The target was a DUF4286 domain-containing protein from Bacteroidota.

Target sequence: MIIYNVTIKVDWSIAEDWEKWMKEEYIPELLETGCFDKHQLVRLLQVDETEGPTYATQYYAPTLTKYDHYLQYYAPALRKKVTEKWGQKYVDFRTLMQVVE

Starting antibody Fv, numbered sequentially along each chain: VH: DVQLQESGPSLVKPSQTLSLTCSVTGDSIDTLGWSWIRKFPGNRLEYMGYVNDFGYTLYNPSLKSRISITRDTSKNQYYLDLNSVTTEDTATYYCANAVLVYWGQGTLVTVSA VL: DIVLTQSPATLSVTPGNSVSLSCRASQSISTYLHWYQQKSHESPRLLIKYASQRLSGIPSRFRGRGRGTRFRLSINSVETEDFGMYFCQQSYTDNLTFGGGTKLEIK

Structure prediction before any mutation:
Amino acid sequence: MIIYNVTIKVDWSIAEDWEKWMKEEYIPELLETGCFDKHQLVRLLQVDETEGPTYATQYYAPTLTKYDHYLQYYAPALRKKVTEKWGQKYVDFRTLMQVVE
Amino acid sequence: DVQLQESGPSLVKPSQTLSLTCSVTGDSIDTLGWSWIRKFPGNRLEYMGYVNDFGYTLYNPSLKSRISITRDTSKNQYYLDLNSVTTEDTATYYCANAVLVYWGQGTLVTVSA
Amino acid sequence: DIVLTQSPATLSVTPGNSVSLSCRASQSISTYLHWYQQKSHESPRLLIKYASQRLSGIPSRFRGRGRGTRFRLSINSVETEDFGMYFCQQSYTDNLTFGGGTKLEIK
Repeated sequence: MIIYNVTIKVDWSIAEDWEKWMKEEYIPELLETGCFDKHQLVRLLQVDETEGPTYATQYYAPTLTKYDHYLQYYAPALRKKVTEKWGQKYVDFRTLMQVVE
Repeated sequence: DVQLQESGPSLVKPSQTLSLTCSVTGDSIDTLGWSWIRKFPGNRLEYMGYVNDFGYTLYNPSLKSRISITRDTSKNQYYLDLNSVTTEDTATYYCANAVLVYWGQGTLVTVSA
Repeated sequence: DIVLTQSPATLSVTPGNSVSLSCRASQSISTYLHWYQQKSHESPRLLIKYASQRLSGIPSRFRGRGRGTRFRLSINSVETEDFGMYFCQQSYTDNLTFGGGTKLEIK
């Protein structure tokens, strides 16, 4: 089991709209790719929130091949949607993790 | 469109290191994963391993002590090093993307004294 | 390692007839099986991903089916361009493996 994790800090000016958009539009579209079986959206505690809150979206893929299919066929378009809608009002960081239990 | 091309020696002596380069055009290699596959005489295909978009490598267990896959994002190239080759490593070597859709043309490498 | 056994090793067919190629896995691999074609002096070409999903540009005469341990690739009304080697490949584990291949040749 692979976890594709996106940590994202969003400006306070967009935070409420961004969270709603993530839940109602972006996450459903990403899951519709069939590359990930489940997700969770969490907010990071104990981080500097001067410029905005920090969230992490975790997507669970059954294999590295499913993750690589997401990268090949879907990631460019989905990432473009984020940049086109929110511009410079966020910063993100991606990590890839393997479930070891 | 993504294009891949293998380059390197066609003849390597036993006990040496086989070193190949894959040149990628049409995409940046740091956004995707990239693989090496070989085809032996007699048409048997073997997945050798890959490097992903984060630089994480996964190797075929049968090769793990001898194989290294690396990349140079500034040149848009990734590499295969196979140590301590024998005549049993004679094969056509392919580079491909991680999902095995885009393949290079293949390069025959003969291991012979 | 997951072993994929392809049968038959060679399949002779007259153009216009239909054929079915078999791939059997040593354990259940769900639908994580893919089909490739390789013609002489060419690189492998992905035809079908995830057992039944035809790639863009692949003729509809190619159809994949199966789940678990048994998979088939069907070619309706074989054309002369279809002759060559056919391989199955599994992605159920991260150590990807290929079948031994089926040669499709003119009868």

All structures and binding outcomes described here came from computational prediction, not from measurement.

The first step combined heavy-chain L32Q and V99K. L32 had rested against target L71 and Q72, and V99 against target D68, H69 and Q72. Predicted affinity was far lower, and the model could not place the antibody reliably. Both changes put polar groups where aliphatic side chains had met a target helix, which probably spoiled the fit, though either could have been responsible.

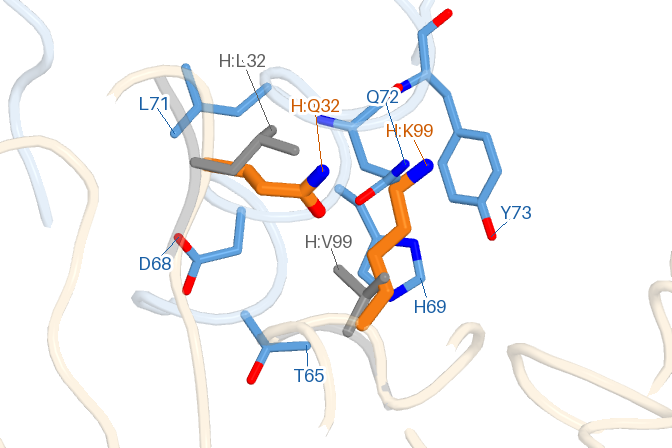
Heavy-chain V99K and L32Q, overlaid on the parent's pose near target T65, D68, H69 and L71 to Y73, with old side chains gray, new ones orange and target residues blue. In every panel, a dashed line is a polar contact in that particular model; the description keeps to bonds found in a majority of the models.

Heavy-chain T31N replaced a CDR-H1 threonine that only grazed target L71. The change was predicted to be beneficial and entered the parent sequence. N31 was just as peripheral, but light-chain D94 gained hydrogen bonds to the backbone and side chain of target T65, while heavy-chain Y50 left target L64 and light-chain Y50 left target K66. Any benefit seemed indirect.

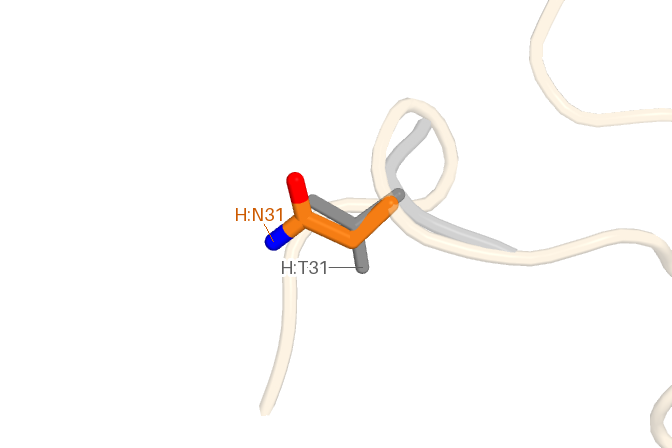
Heavy-chain T31N, with no target residue near enough to draw.

Next came heavy-chain Y50R, at a CDR-H2 tyrosine that lay against target D68 and hydrogen-bonded to it. Computed binding stayed about level, and the parent sequence was retained. The arginine formed a salt bridge with D68 and a hydrogen bond to target T65, apparently an even trade for the tyrosine's interactions.

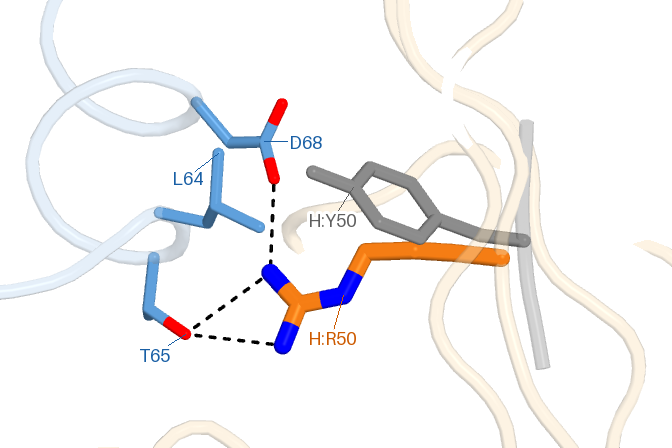
Heavy-chain Y50R with target L64, T65 and D68.

Heavy-chain A98P altered a CDR-H3 alanine that sat against target D68. By the model, this variant was much less likely to bind, and no dependable pose emerged. Proline restricts the backbone and removes its amide hydrogen, so it may have distorted a loop that lay close to the target helix.

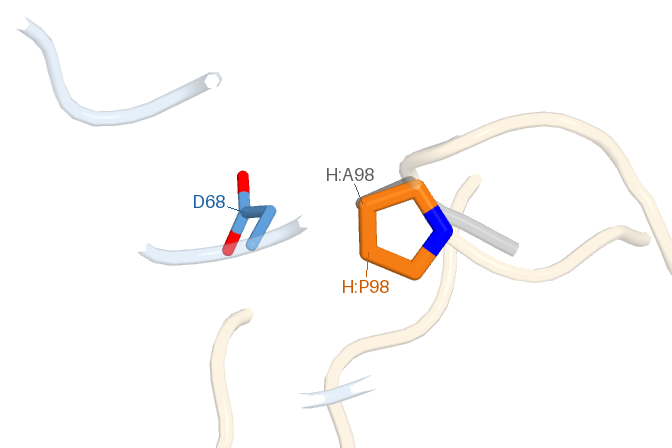
Heavy-chain A98P beside target D68.

The following step joined heavy-chain L32T, D53G and F54R with light-chain Y50D. In the heavy chain, L32 had touched target L71; D53 had touched target Y67 and L71, hydrogen-bonding to Y67; and F54 had covered target Y67, R94, T95 and L96. Light-chain Y50 had packed and hydrogen-bonded with target H69. Computed binding went down sharply, leaving the pose uncertain. So many contacts were disturbed together that no single change could be blamed.

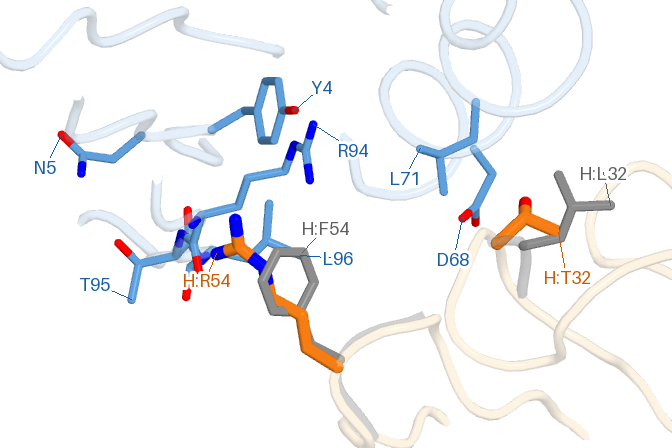
Heavy-chain F54R and L32T, overlaid on the parent's pose near target Y4, N5, D68, L71 and R94 to L96.

Heavy-chain F54P was paired with light-chain S91G. The phenylalanine had spanned target Y67 and the strand from R94 to L96, whereas the serine had only brushed target T65. The pair was predicted to be strongly deleterious and gave no convincing complex. Losing the aromatic ring was the likelier cause, although proline and glycine could each have altered a loop's shape.

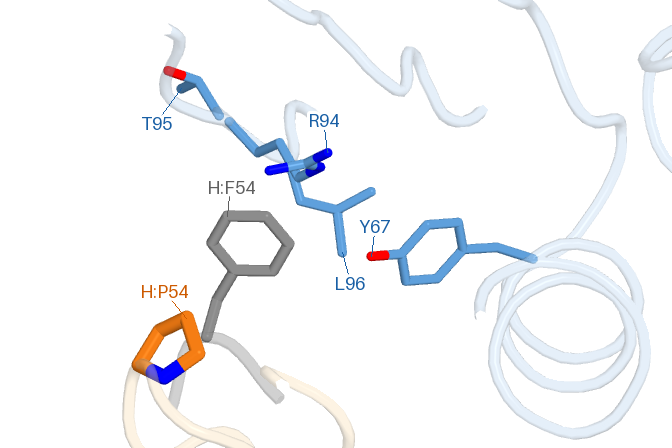
Heavy-chain F54P with target Y67, R94, T95 and L96.

Heavy-chain V101L and light-chain Y92K involved residues at the rim, which had scarcely reached target Y73 and T63, respectively. Predicted affinity was higher, and both changes were carried forward. L101 now packed against Y73, while K92 remained marginal. The longer leucine plausibly closed a gap, but it was not tested apart from the lysine.

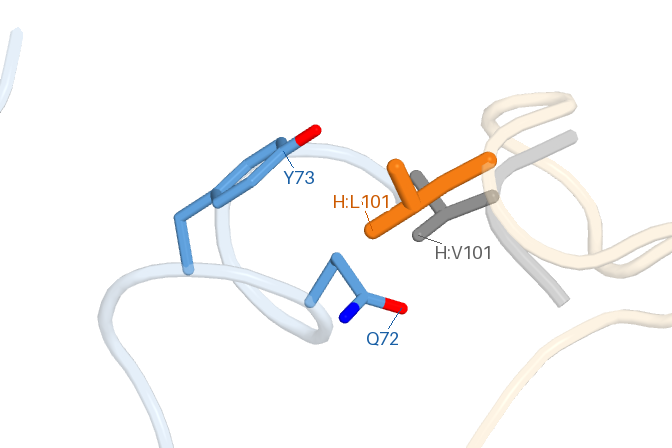
Heavy-chain V101L near target Q72 and Y73.

Heavy-chain L101Q then replaced that leucine, which lay against target Y73. The variant was predicted to bind more weakly. Glutamine kept the contact and added a hydrogen bond to Y73, and light-chain Y32 reached target P62. However, heavy-chain F54 lost target Y67, heavy-chain Y56 lost target L64, and light-chain K49 lost Y73. The new hydrogen bond apparently did not repay the loss of nonpolar packing.

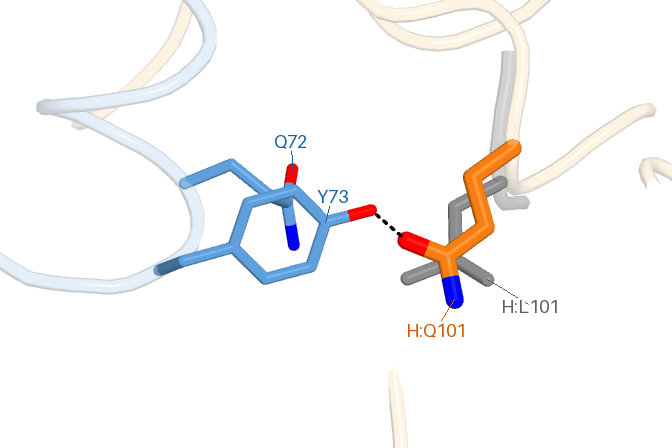
Heavy-chain L101Q near target Q72 and Y73.

Heavy-chain Y102E and light-chain Y32P removed two tyrosines, the former just reaching target Q72 and the latter leaning on target K66. The combination was predicted to be neutral and was not kept. Neither new residue held a stable contact, and light-chain Y50 lost its hydrogen bond to target H69. This suggested that neither ring was essential.

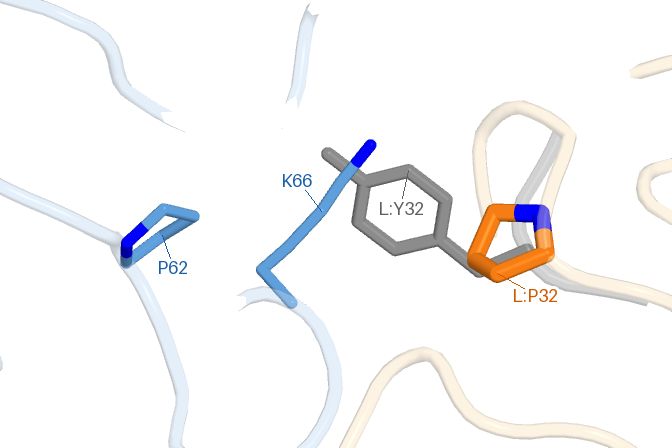
Light-chain Y32P with target P62 and K66.

Heavy-chain F54Y was tried with light-chain D94Y. F54 had covered target Y67 and R94 to L96; D94 had touched target T63 and L64 and hydrogen-bonded to the L64 and T65 backbone and the T65 side chain. Computed binding went down steeply. Y54 retained only Y67 and L96, while Y94 lay on L64 and T65 and hydrogen-bonded to target D68. CDR-H3 also shifted, with heavy-chain A98 moving from D68 to target Q72. Losing the aspartate's hold on the target backbone probably mattered, but the added hydroxyl at heavy-chain 54 may also have hurt.

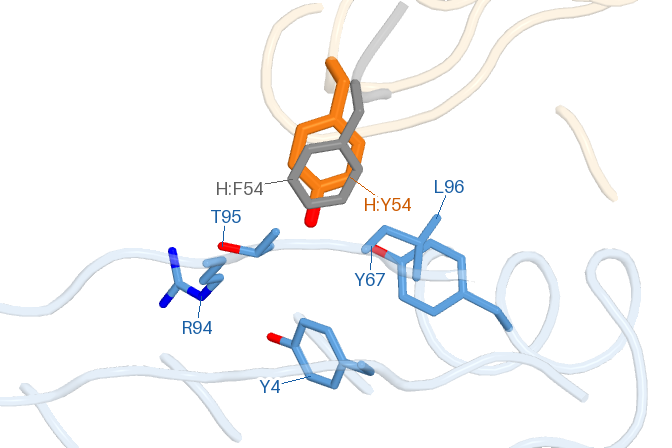
Heavy-chain F54Y with target Y4, Y67, R94, T95 and L96.

Heavy-chain F54E changed the ring over target Y67 and R94 to L96 on its own. Predicted affinity was lower. The glutamate made only glancing contact with R94 and formed no salt bridge, and at target H69 a hydrogen bond from light-chain Y50 gave way to packing by light-chain K49. Despite its arginine, this patch seemed to need a broad nonpolar surface more than an opposite charge.

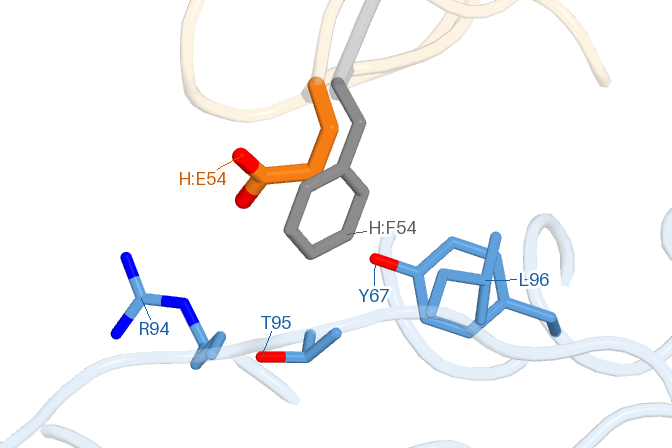
Heavy-chain F54E with target Y67, R94, T95 and L96.

Light-chain S91L enlarged a CDR-L3 serine that by now lay against target T65. The model found binding about equally likely, so serine stayed. Leucine touched the same threonine and nothing new, suggesting that there was room here but little reward for nonpolar bulk.

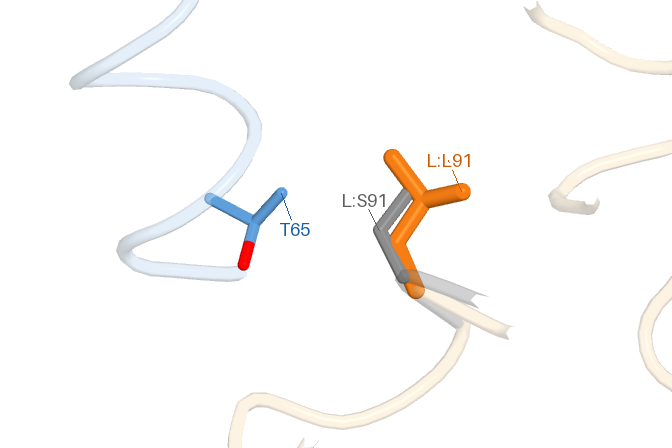
Light-chain S91L beside target T65.

Heavy-chain Y56F came together with light-chain S30G, Y32D and L55M. Y56 had rested on target L64 and Y32 on target K66; L55 had skimmed target Y73, and S30 had no lasting contact. Computed binding went up, and all four joined the parent sequence. D32 formed a salt bridge with K66, while F56, G30 and M55 behaved much like their predecessors. Heavy-chain V99 gained Y73, and light-chain S91 eased away from target T65. The charge pair was the most plausible source of the gain, though it was never isolated.

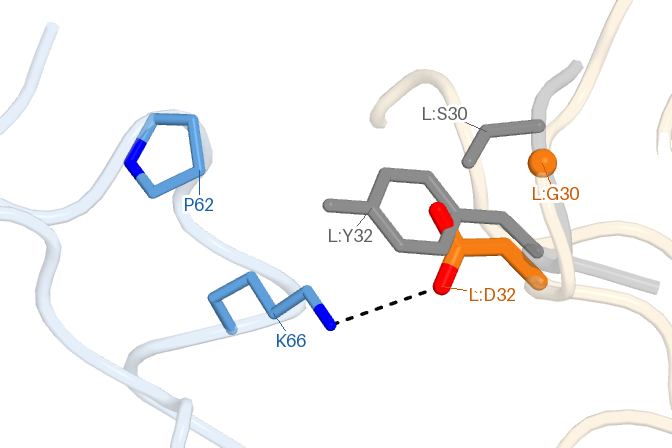
Light-chain Y32D and S30G near target P62 and K66.

Heavy-chain V99N and L101Y both fell in CDR-H3, where V99 had contacted target D68, H69, Q72 and Y73, and L101 now rested on Q72. This variant was less likely to bind, by the model. N99 kept D68 and H69 and hydrogen-bonded to the H69 backbone, but gave up Q72 and Y73, which Y101 hardly reached. Some packing appeared elsewhere, while light-chain Y50 lost its hydrogen bond to H69. The aliphatic pair probably fitted this end of the helix better.

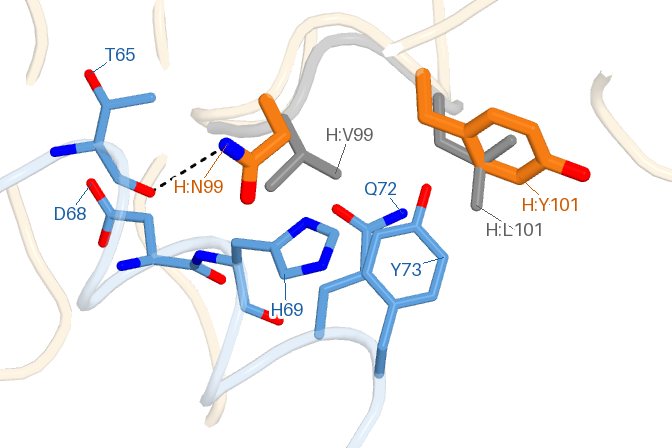
Heavy-chain V99N and L101Y with target T65, D68, H69, Q72 and Y73.

Light-chain Q53E added a charge at a CDR-L2 position with no persistent target contact. Predicted affinity was essentially unchanged, and the change was dropped. The glutamate found no partner either, which likely explained the lack of effect.

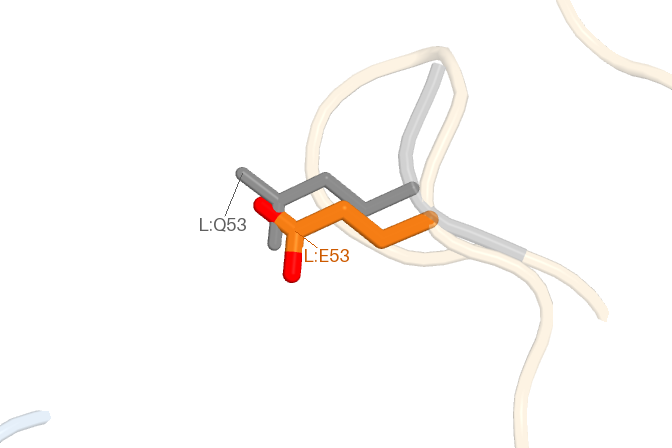
Light-chain Q53E, with no target residue within drawing range.

Light-chain Y50N was combined with light-chain S91D. Y50 had packed and hydrogen-bonded with target H69, while S91 had lightly touched target T65 and H69. The variant was predicted to bind more tightly and became the parent sequence. N50 largely withdrew, and D91 took over the hydrogen bond to H69, also packing on T65 and hydrogen-bonding to it through the binder's backbone. Light-chain D94 lost its bond to the T65 side chain, but heavy-chain D53 was no longer close to the like charge of target D68. Aspartate may have been a better partner for the histidine, with the smaller asparagine making room; neither was tried alone.

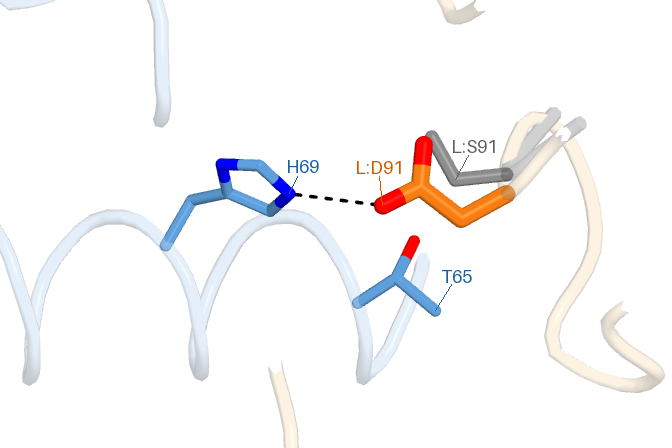
Light-chain S91D with target T65 and H69.

Heavy-chain Y50I and L101V shortened the tyrosine that hydrogen-bonded to target D68 and the leucine that lay on target Q72. Together they were predicted to be deleterious. I50 had no hydrogen bond and little contact with D68, V101 barely reached Q72 and Y73, and heavy-chain V99 lost Y73. Heavy-chain Y102 gained a hydrogen bond to Q72, apparently too little to offset leaving D68 without this partner and loosening the CDR-H3 packing.

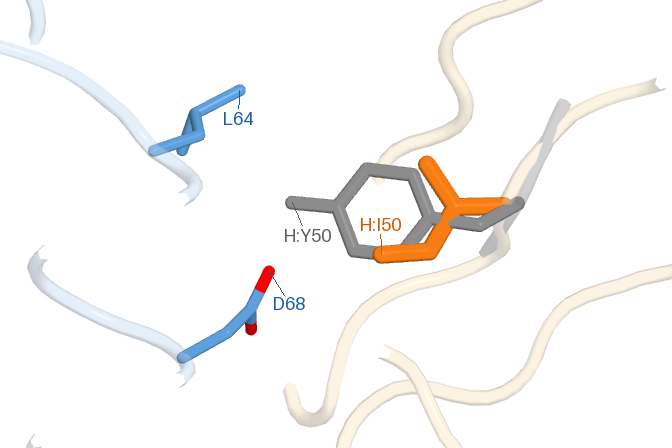
Heavy-chain Y50I with target L64 and D68.

Heavy-chain N52D and light-chain L96M changed residues with only faint contacts, N52 with target L64 and L96, and light-chain L96 with target T65. Computed binding went down. D52 still grazed target L96, and M96 still grazed T65, so the contacts offered little explanation. A new charge beside heavy-chain D53 and the target leucines may have been unfavorable.

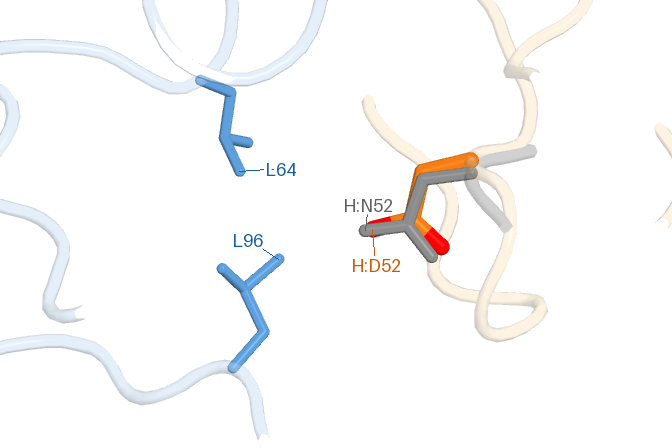
Heavy-chain N52D near target L64 and L96.

The best design was the parent sequence established by light-chain Y50N and S91D. It also carried heavy-chain T31N, Y56F and V101L and light-chain S30G, Y32D, L55M and Y92K. Its predicted affinity was far higher than that of the starting antibody, and its interface was modelled with confidence.

Final sequence: VH: DVQLQESGPSLVKPSQTLSLTCSVTGDSIDNLGWSWIRKFPGNRLEYMGYVNDFGFTLYNPSLKSRISITRDTSKNQYYLDLNSVTTEDTATYYCANAVLLYWGQGTLVTVSA VL: DIVLTQSPATLSVTPGNSVSLSCRASQSIGTDLHWYQQKSHESPRLLIKNASQRMSGIPSRFRGRGRGTRFRLSINSVETEDFGMYFCQQDKTDNLTFGGGTKLEIK

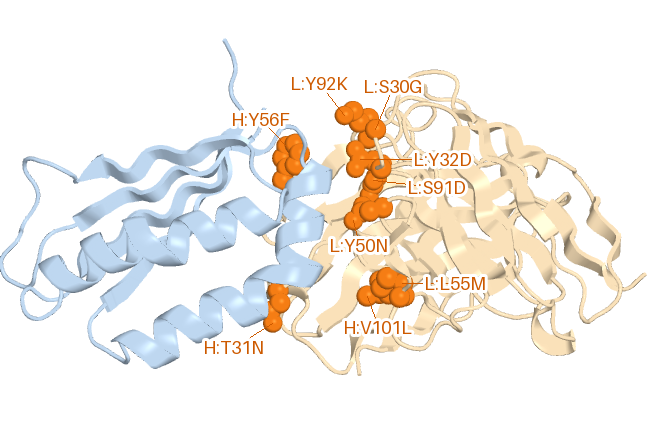
The final complex, with the target pale blue, the antibody pale orange and side chains that differ from the start shown as orange spheres.

Overall, the predictions favored nonpolar packing along the target helix from L64 to Y73 and the nearby strand, supported by well-placed polar partners. In the heavy chain, that meant phenylalanine at 54 over target Y67 and R94 to L96, a small alanine at 98 against target D68, and aliphatic L32, V99 and L101 around target L71 to Y73. Target D68 appeared to want a hydrogen-bond donor at heavy-chain 50, where tyrosine and arginine did about equally well. Heavy-chain D53 and N97 supplied hydrogen bonds to target Y67 and Q72, and heavy-chain F56 covered target L64. In the light chain, the predictions favored aspartates with specific partners: D32 for target K66, D91 for target T65 and H69, and D94 for the target L64 and T65 backbone. Much of this evidence came from combined changes.

The predictions argued against proline at heavy-chain 98, glutamate at heavy-chain 54 and glutamine at heavy-chain 101, each tested alone. They also disfavored combinations that otherwise replaced heavy-chain F54, made heavy-chain L32 or V99 polar, or removed light-chain D94. An added charge with no partner, or a hydrogen bond gained at the expense of packing, brought no predicted benefit.